# Designing a nanobody against a DUF6894 protein

Our target is a DUF6894 domain-containing protein from Sphingomonadales: MPHFHFHVSNGTGETRDEEGVDLPDLDAAHARALSGIRSILREELGRGVLDFGGMIRITDPQGRLVREVPFDSAVEVRRSGRPR

Our starting nanobody, numbered sequentially along its chain, is: QVQLVESGGGLVQPGGSLRLSCAASGFPPGRFRNIEMGWFRQAPGQGLEAVAAIGGGGGSTYYADSVKGRFTISRDNSKNTLYLQMNSLRAEDTAVYYCAALDDDDEGDPVLILYWGQGTLVTVSS

Predicted complex (target, then binder):
Amino acid sequence: MPHFHFHVSNGTGETRDEEGVDLPDLDAAHARALSGIRSILREELGRGVLDFGGMIRITDPQGRLVREVPFDSAVEVRRSGRPR
Amino acid sequence: QVQLVESGGGLVQPGGSLRLSCAASGFPPGRFRNIEMGWFRQAPGQGLEAVAAIGGGGGSTYYADSVKGRFTISRDNSKNTLYLQMNSLRAEDTAVYYCAALDDDDEGDPVLILYWGQGTLVTVSS
């Protein structure tokens, strides 16, 4: 199974994923990155943070960038409105 | 479909109190209690500022330094309602206050939905 690392990046720096995880393919890695972003955003809202400017960088074991998954690709904004 | 409706804003003297409410509708039964929610505000000509937040499940809370000790966030899961009790109000608290919630997409999409209210105006003036 391919091995992927999921590094979290925001405006202040990067949190590195030193251990990584084995996943079947890049589509699985992308889905895991989206799941991780959703967890981060929920935790951040609970701490008064609403910042979609971050991303997860998916790398191989050699540190080669495989994909970037922006936080804002994991969230849809809906404005509550009343008809009128 | 989910809606957030804020109420309770108005004109108040410095040192006064207001309680804001955010009524949520359209969530599946029992989901509201686990949803991360918060209050944000925007003063005229300023950017958006986080005021207070409350976590799902465990009820952990956050307050901006500017409001600690004066504001209290709470929720009533039986009424699907989020509250902000604002005491010792100051002129710098004047803003439009917005309610926000993060929840999963019901369609099984891998994205979160950020729900955002229309806002309620709080004016603190002599």

Every structure and binding effect we discuss is predicted by computer, not measured.

## Design 1

Computationally, the binder carrying A53→D, D104→N and L114→W compares very unfavorably with the starting nanobody, our current lead. In the lead, binder D104 forms a salt bridge with target R42, L114 nestles against target L50, F52 and V77, and A53 grazes target L45. The variant has no reliable placement. Lost charge, added bulk or an acid beside a leucine could each be responsible.

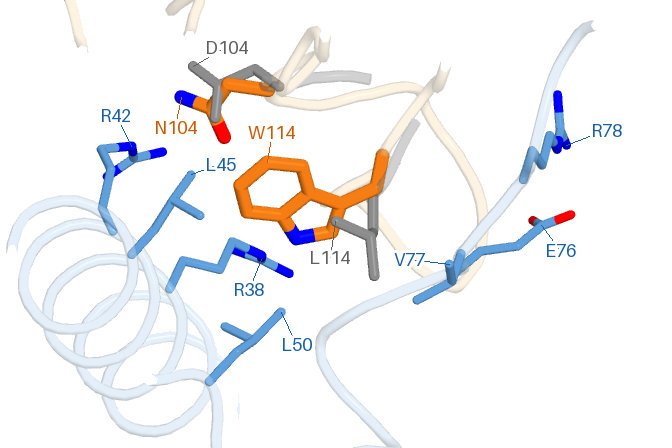
Binder L114→W and D104→N near target R42, L50 and V77, with old side chains gray, new ones orange and target residues blue. In every panel, a dashed line is a polar contact in that particular model; the discussion ignores those that don't recur across predictions.

## Design 2

With L112→W and I113→Q, the predicted binding outlook is strongly negative. Both sit in the binder's CDR3 loop. L112 fits against target R38, L41 and R42 while its backbone pairs with target A74 and E76; I113 lies against target E76 and R78. No dependable complex emerges, perhaps because tryptophan is too large for the leucine's space.

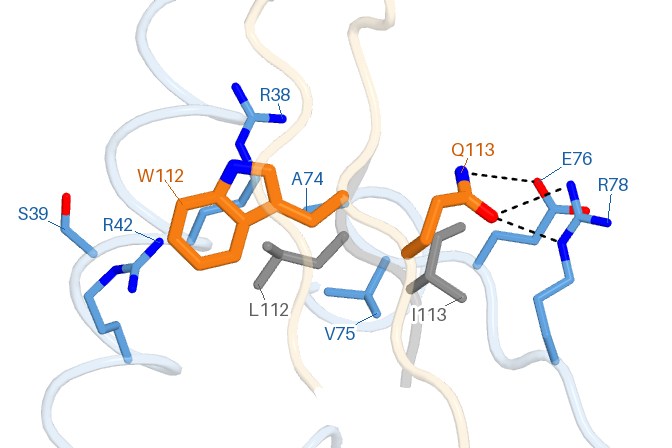
Binder L112→W and I113→Q near target R38, R42, E76 and R78.

## Design 3

Now G55→S, P110→Q and L112→Y: predicted binding deteriorates sharply. Binder G55 has no lasting contact to lose, but P110 rests on target L34, and its backbone hydrogen-bonds to target R38. An aromatic ring may again crowd binder position 112, though we have no trustworthy structure and cannot separate that from losing the proline.

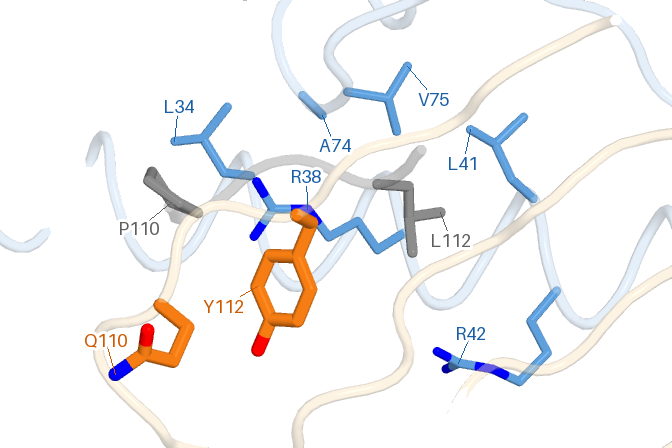
Binder L112→Y and P110→Q near target L34, R38, L41 and R42.

## Design 4

M37→L, V111→I and I113→H probably leave the binder holding less tightly, according to the prediction. In the lead, binder M37 only brushes target L45, and V111 leans on target A74. Histidine may suit the surface along target E76 and R78 less well than isoleucine, but the variant's position is too uncertain to tell.

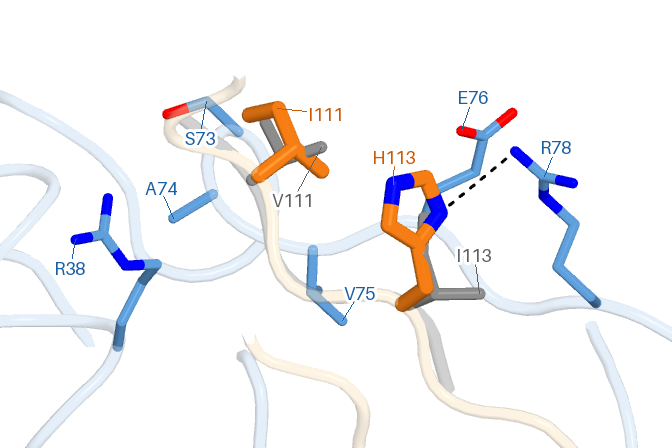
Binder V111→I and I113→H near target A74, E76 and R78.

## Design 5

Carrying E36→Y, D104→E and L114→I, the binder is impaired in predicted binding. Binder E36, in CDR1, normally pairs with the charge of target R42 and touches target L45. Tyrosine cannot make that salt bridge. The other substitutions look mild, yet they lengthen an acid and move the branch point of a packed side chain. Without a credible complex, all remain suspects.

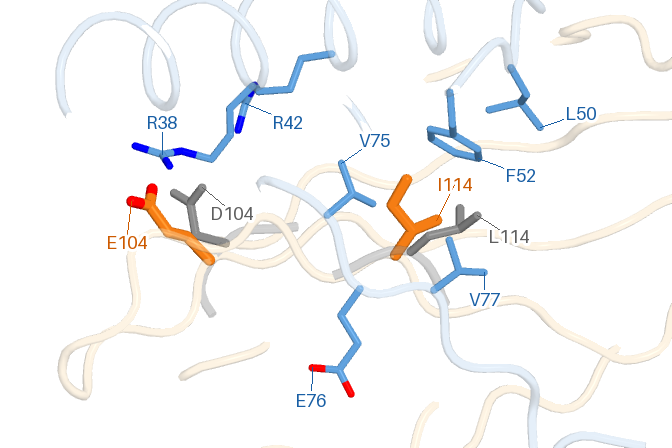
Binder L114→I and D104→E near target R42, L50, F52 and V77.

## Design 6

For the A53→P, V111→I and L112→P variant, computed affinity declines steeply, and no convincing arrangement appears. Recall that binder L112 pairs with the target backbone at A74 and E76. Proline has no amide hydrogen to donate, so it plausibly breaks this pairing. The proline at binder position 53 might also distort CDR2.

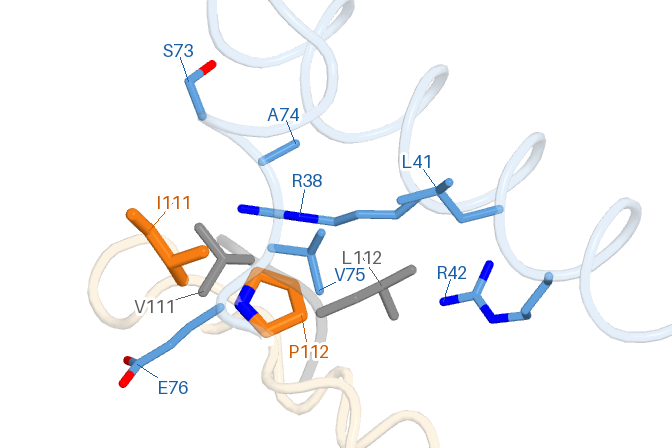
Binder L112→P and V111→I near target R38, L41, A74 and E76.

## Design 7

Computationally, the binder with E36→D and I113→K binds comparably to the current lead, which we keep. Binder D36 retains the salt bridge to target R42 but no longer reaches L45, while binder K113 stays against target R78 and leaves E76.

Elsewhere, binder D104 gains a salt bridge to target R38 and packing against R42. However, binder P110 loses target L34, and binder D109 approaches the like-charged target E76. These gains and losses may cancel.

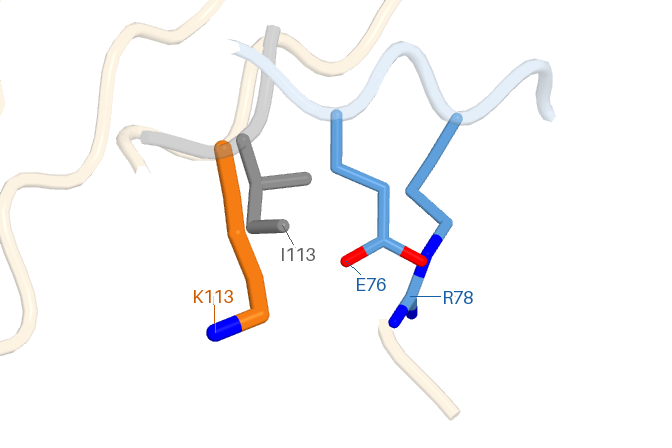
Binder I113→K beside target E76 and R78.

## Design 8

With E36→R, D104→Y and I113→Q, the modelled outlook is strongly negative. Think about target R42: its acidic partners at binder positions 36 and 104 disappear, and a positive charge arrives in their neighborhood. Repulsion replacing attraction is a reasonable explanation, although the new contacts cannot be resolved.

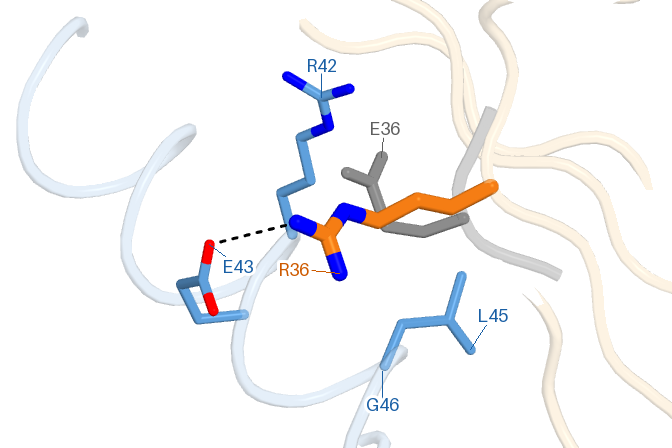
Binder E36→R near target R42, E43 and L45.

## Design 9

Take A101→H, D104→E and L114→K: expected binding falls far below the current lead's, with no settled binding mode. Binder A101 has no regular target partner. L114, however, occupies the hydrophobic patch of target L50, F52 and V77, where burying a charged lysine would probably be costly.

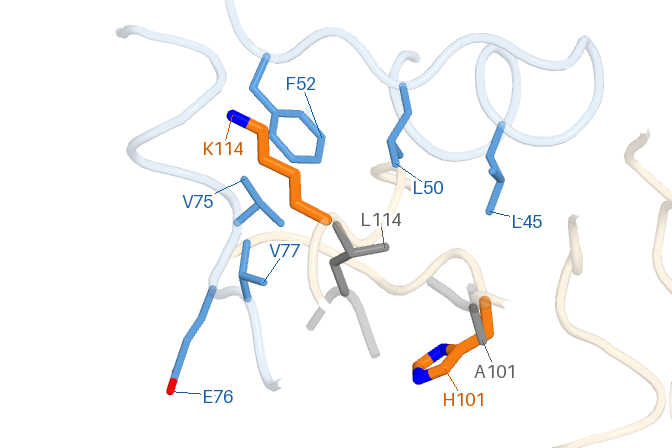
Binder L114→K and A101→H, laid onto the earlier design's pose, near target L45, L50, F52 and V77.

## Design 10

T61→Y, V111→H and I113→Y are predicted to leave the binder attached much less tightly. Binder T61 makes no persistent contact, whereas V111 and I113 lie along target A74, E76 and R78. Valine and isoleucine favor extended backbones, so replacing them with rings might unsettle this stretch. We have no reliable complex to check that against.

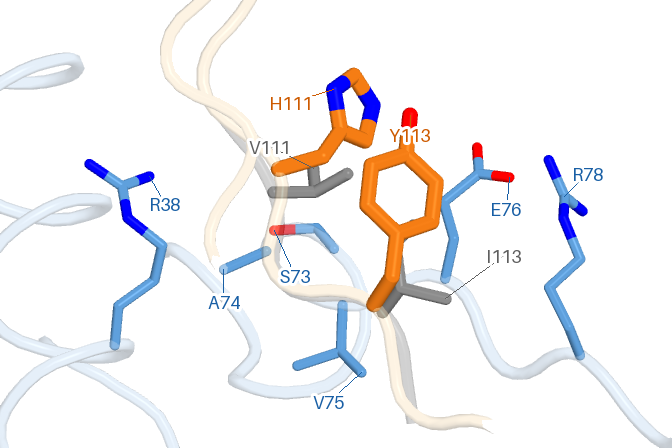
Binder V111→H and I113→Y near target A74, E76 and R78.

## Design 11

Carrying M37→L and I113→H, the binder is computed to be weaker than the current lead, and its placement is uncertain. This is design 4 without V111→I, so the loss does not require that substitution. It could come from histidine beside target E76 and R78, or from leucine altering the nanobody's own packing.

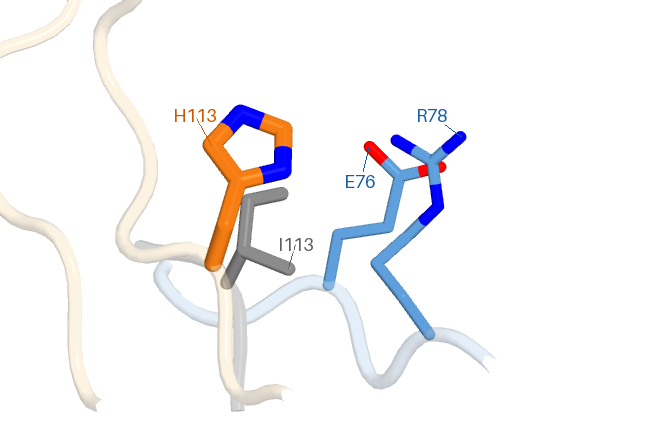
Binder I113→H beside target E76 and R78.

## Design 12

For the I35→A and E36→D variant, predicted affinity improves greatly, and it becomes our current lead. Binder position 35 has no stable target contact before or after. The shorter D36 gives up target L45 but keeps its bridge to target R42, and binder D103 now bridges to that arginine too.

Smaller CDR1 side chains may let the loops settle better around it. Still, E36→D also appears in the neutral design 7, so we cannot credit either substitution alone.

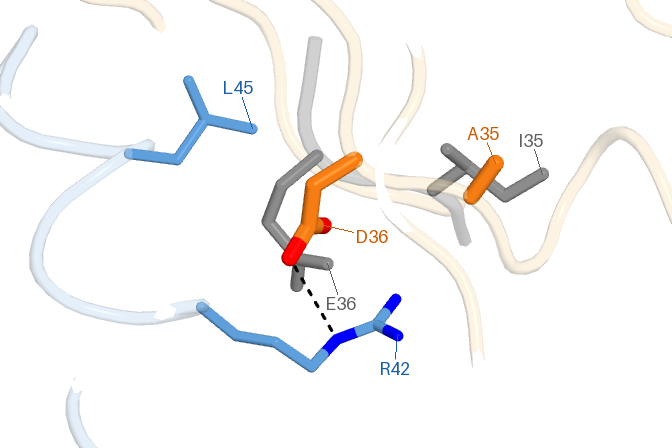
Binder E36→D and I35→A near target R42 and L45.

## Design 13

Computationally, A35→G, Y62→F and V111→P compare very unfavorably with this lead. The ring at binder position 62, in CDR2, shifts from target R47 and G48 to G46 and R47, and binder P111 only skims target R38 and A74.

Although binder Y115 gains a hydrogen bond to target R78, binder D103, L112 and I113 lose target R42, L41 and E76, respectively. Such scattered losses suggest that CDR3 sits less well.

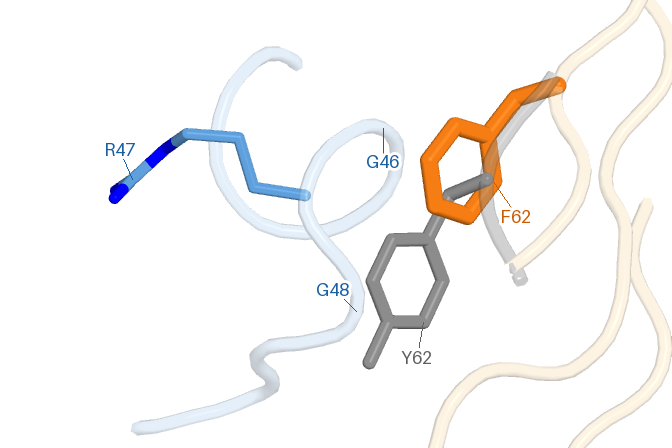
Binder Y62→F beside target G46, R47 and G48.

## Design 14

With L112→N and L114→Q, the predicted outlook is much poorer, and the binder finds no clear seat. Polar amides replace the leucines facing target L41, L50, F52 and V77. Both can still offer backbone hydrogen bonds, which suggests that strand pairing needs support from hydrophobic side chains here.

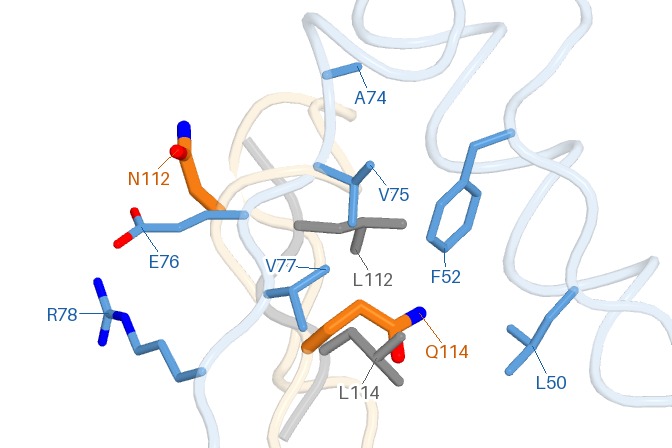
Binder L114→Q and L112→N, laid onto the earlier design's pose, near target L50, F52, E76 and V77.

## Design 15

Consider D36→Y, L102→I and I113→L: modelled binding deteriorates severely. Tyrosine again removes an acidic partner of target R42. The other swaps keep their hydrophobic character but change shape, at binder 102 against target R42 and L45, and at binder 113 against target E76 and R78. The complex is too uncertain for us to apportion the damage.

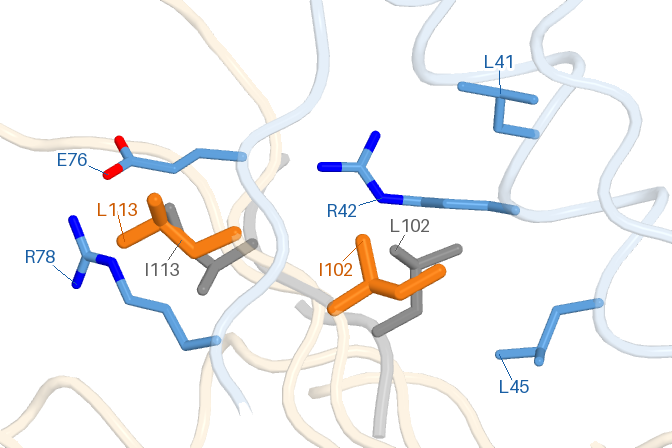
Binder L102→I and I113→L near target R42, L45, E76 and R78.

## Design 16

N34→E and Y62→T probably loosen binding a great deal, according to the prediction. Binder position 34 keeps its backbone hydrogen bond to target R42. Binder T62 still touches target R47, loses G48 and gains a hydrogen bond to the target's G46 backbone. Losing the broad ring may matter, but these modest contact changes do not explain so large a drop.

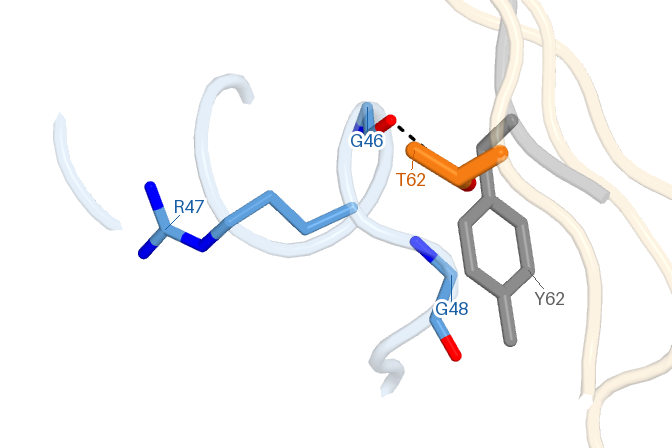
Binder Y62→T beside target G46, R47 and G48.

## Design 17

Carrying Y62→H and I113→A, the binder is greatly impaired in predicted binding, with no well-defined complex. Histidine offers a smaller, more polar ring to target R47 and G48, while alanine removes most of the side chain lying on target E76 and R78. Both plausibly cost packing surface.

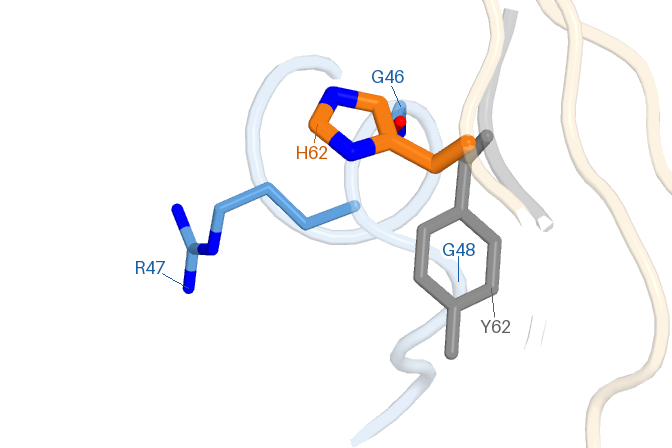
Binder Y62→H beside target G46, R47 and G48.

## Design 18

For the G55→M, D109→S and P110→G variant, computed affinity improves, and all three substitutions join the current lead. Where glycine made no lasting contact, binder M55 reaches target L45 and G46. Binder G110 gives up packing on target L34 but preserves the backbone hydrogen bond to R38. Binder S109 just brushes target L34, where the aspartate had no regular partner.

The binder's L102 backbone also gains a hydrogen bond to target R42. Methionine's added hydrophobic contact is an attractive explanation, but it is not tested alone.

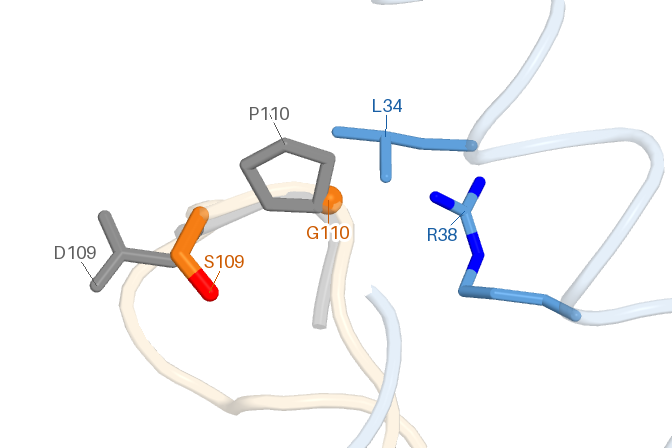
Binder P110→G and D109→S near target L34 and R38.

## Design 19

Computationally, the binder carrying G56→A, D103→T and V111→I compares favorably with the current lead and replaces it. Binder A56 now grazes target R42, and T103 trades the salt bridge with that arginine for a light touch. Binder I111 rests on target A74 as valine did, while binder Y115 gains a hydrogen bond to target R78. That bond may help, though the contacts do not fully explain the gain.

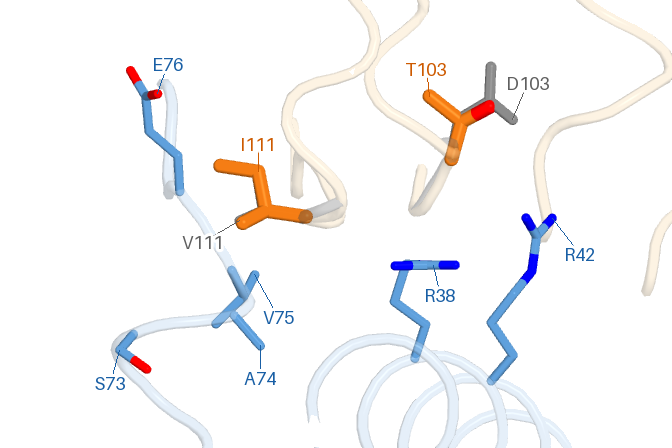
Binder V111→I and D103→T near target R38, R42 and A74.

## What this target wants

Design 19 is our best overall, predicted to bind far better than the start. It carries I35→A, E36→D, G55→M, G56→A, D103→T, D109→S, P110→G and V111→I.

Its sequence is: QVQLVESGGGLVQPGGSLRLSCAASGFPPGRFRNADMGWFRQAPGQGLEAVAAIMAGGGSTYYADSVKGRFTISRDNSKNTLYLQMNSLRAEDTAVYYCAALTDDDEGSGILILYWGQGTLVTVSS

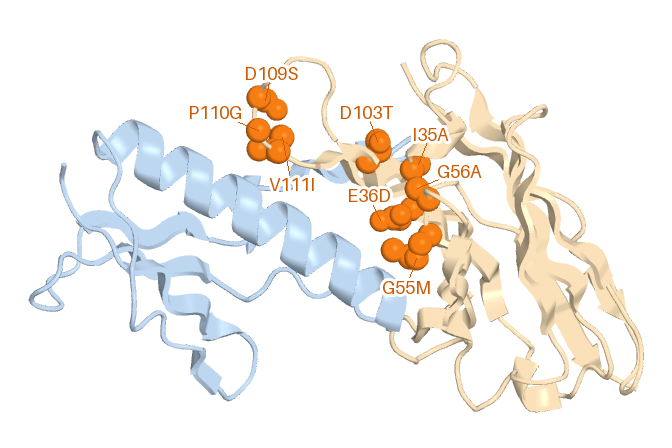
The final complex, with the target pale blue, the binder pale orange and side chains that differ from the start as orange spheres.

So what do the predictions favor? First, an extended binder strand, with L112, L114 and framework W116 pairing along the target backbone from A74 to S80. Leucine is preferred at binder 112, against target R38, L41 and R42, and at binder 114, against target L50, F52 and V77. Branched hydrophobic residues suit binder 111 and 113, and Y115 engages target R78.

Second, they favor acids facing the arginines of the target helix: binder D36 for target R42, and binder D104 for target R38 and R42. The acid at binder 103 appears dispensable.

Third, they favor hydrophobic cover for target L45 from binder F40, M55 and L102, with binder Y62 lying over target R47 and G48. Alanine at binder 35 accompanies the largest gain without any stable target contact.

The predictions discourage aromatic or polar replacements at binder 112 and 114, proline at 111 or 112, removing the acid at 36 or 104, and replacing Y62. Because every design combines substitutions, these preferences are inferences from recurring patterns.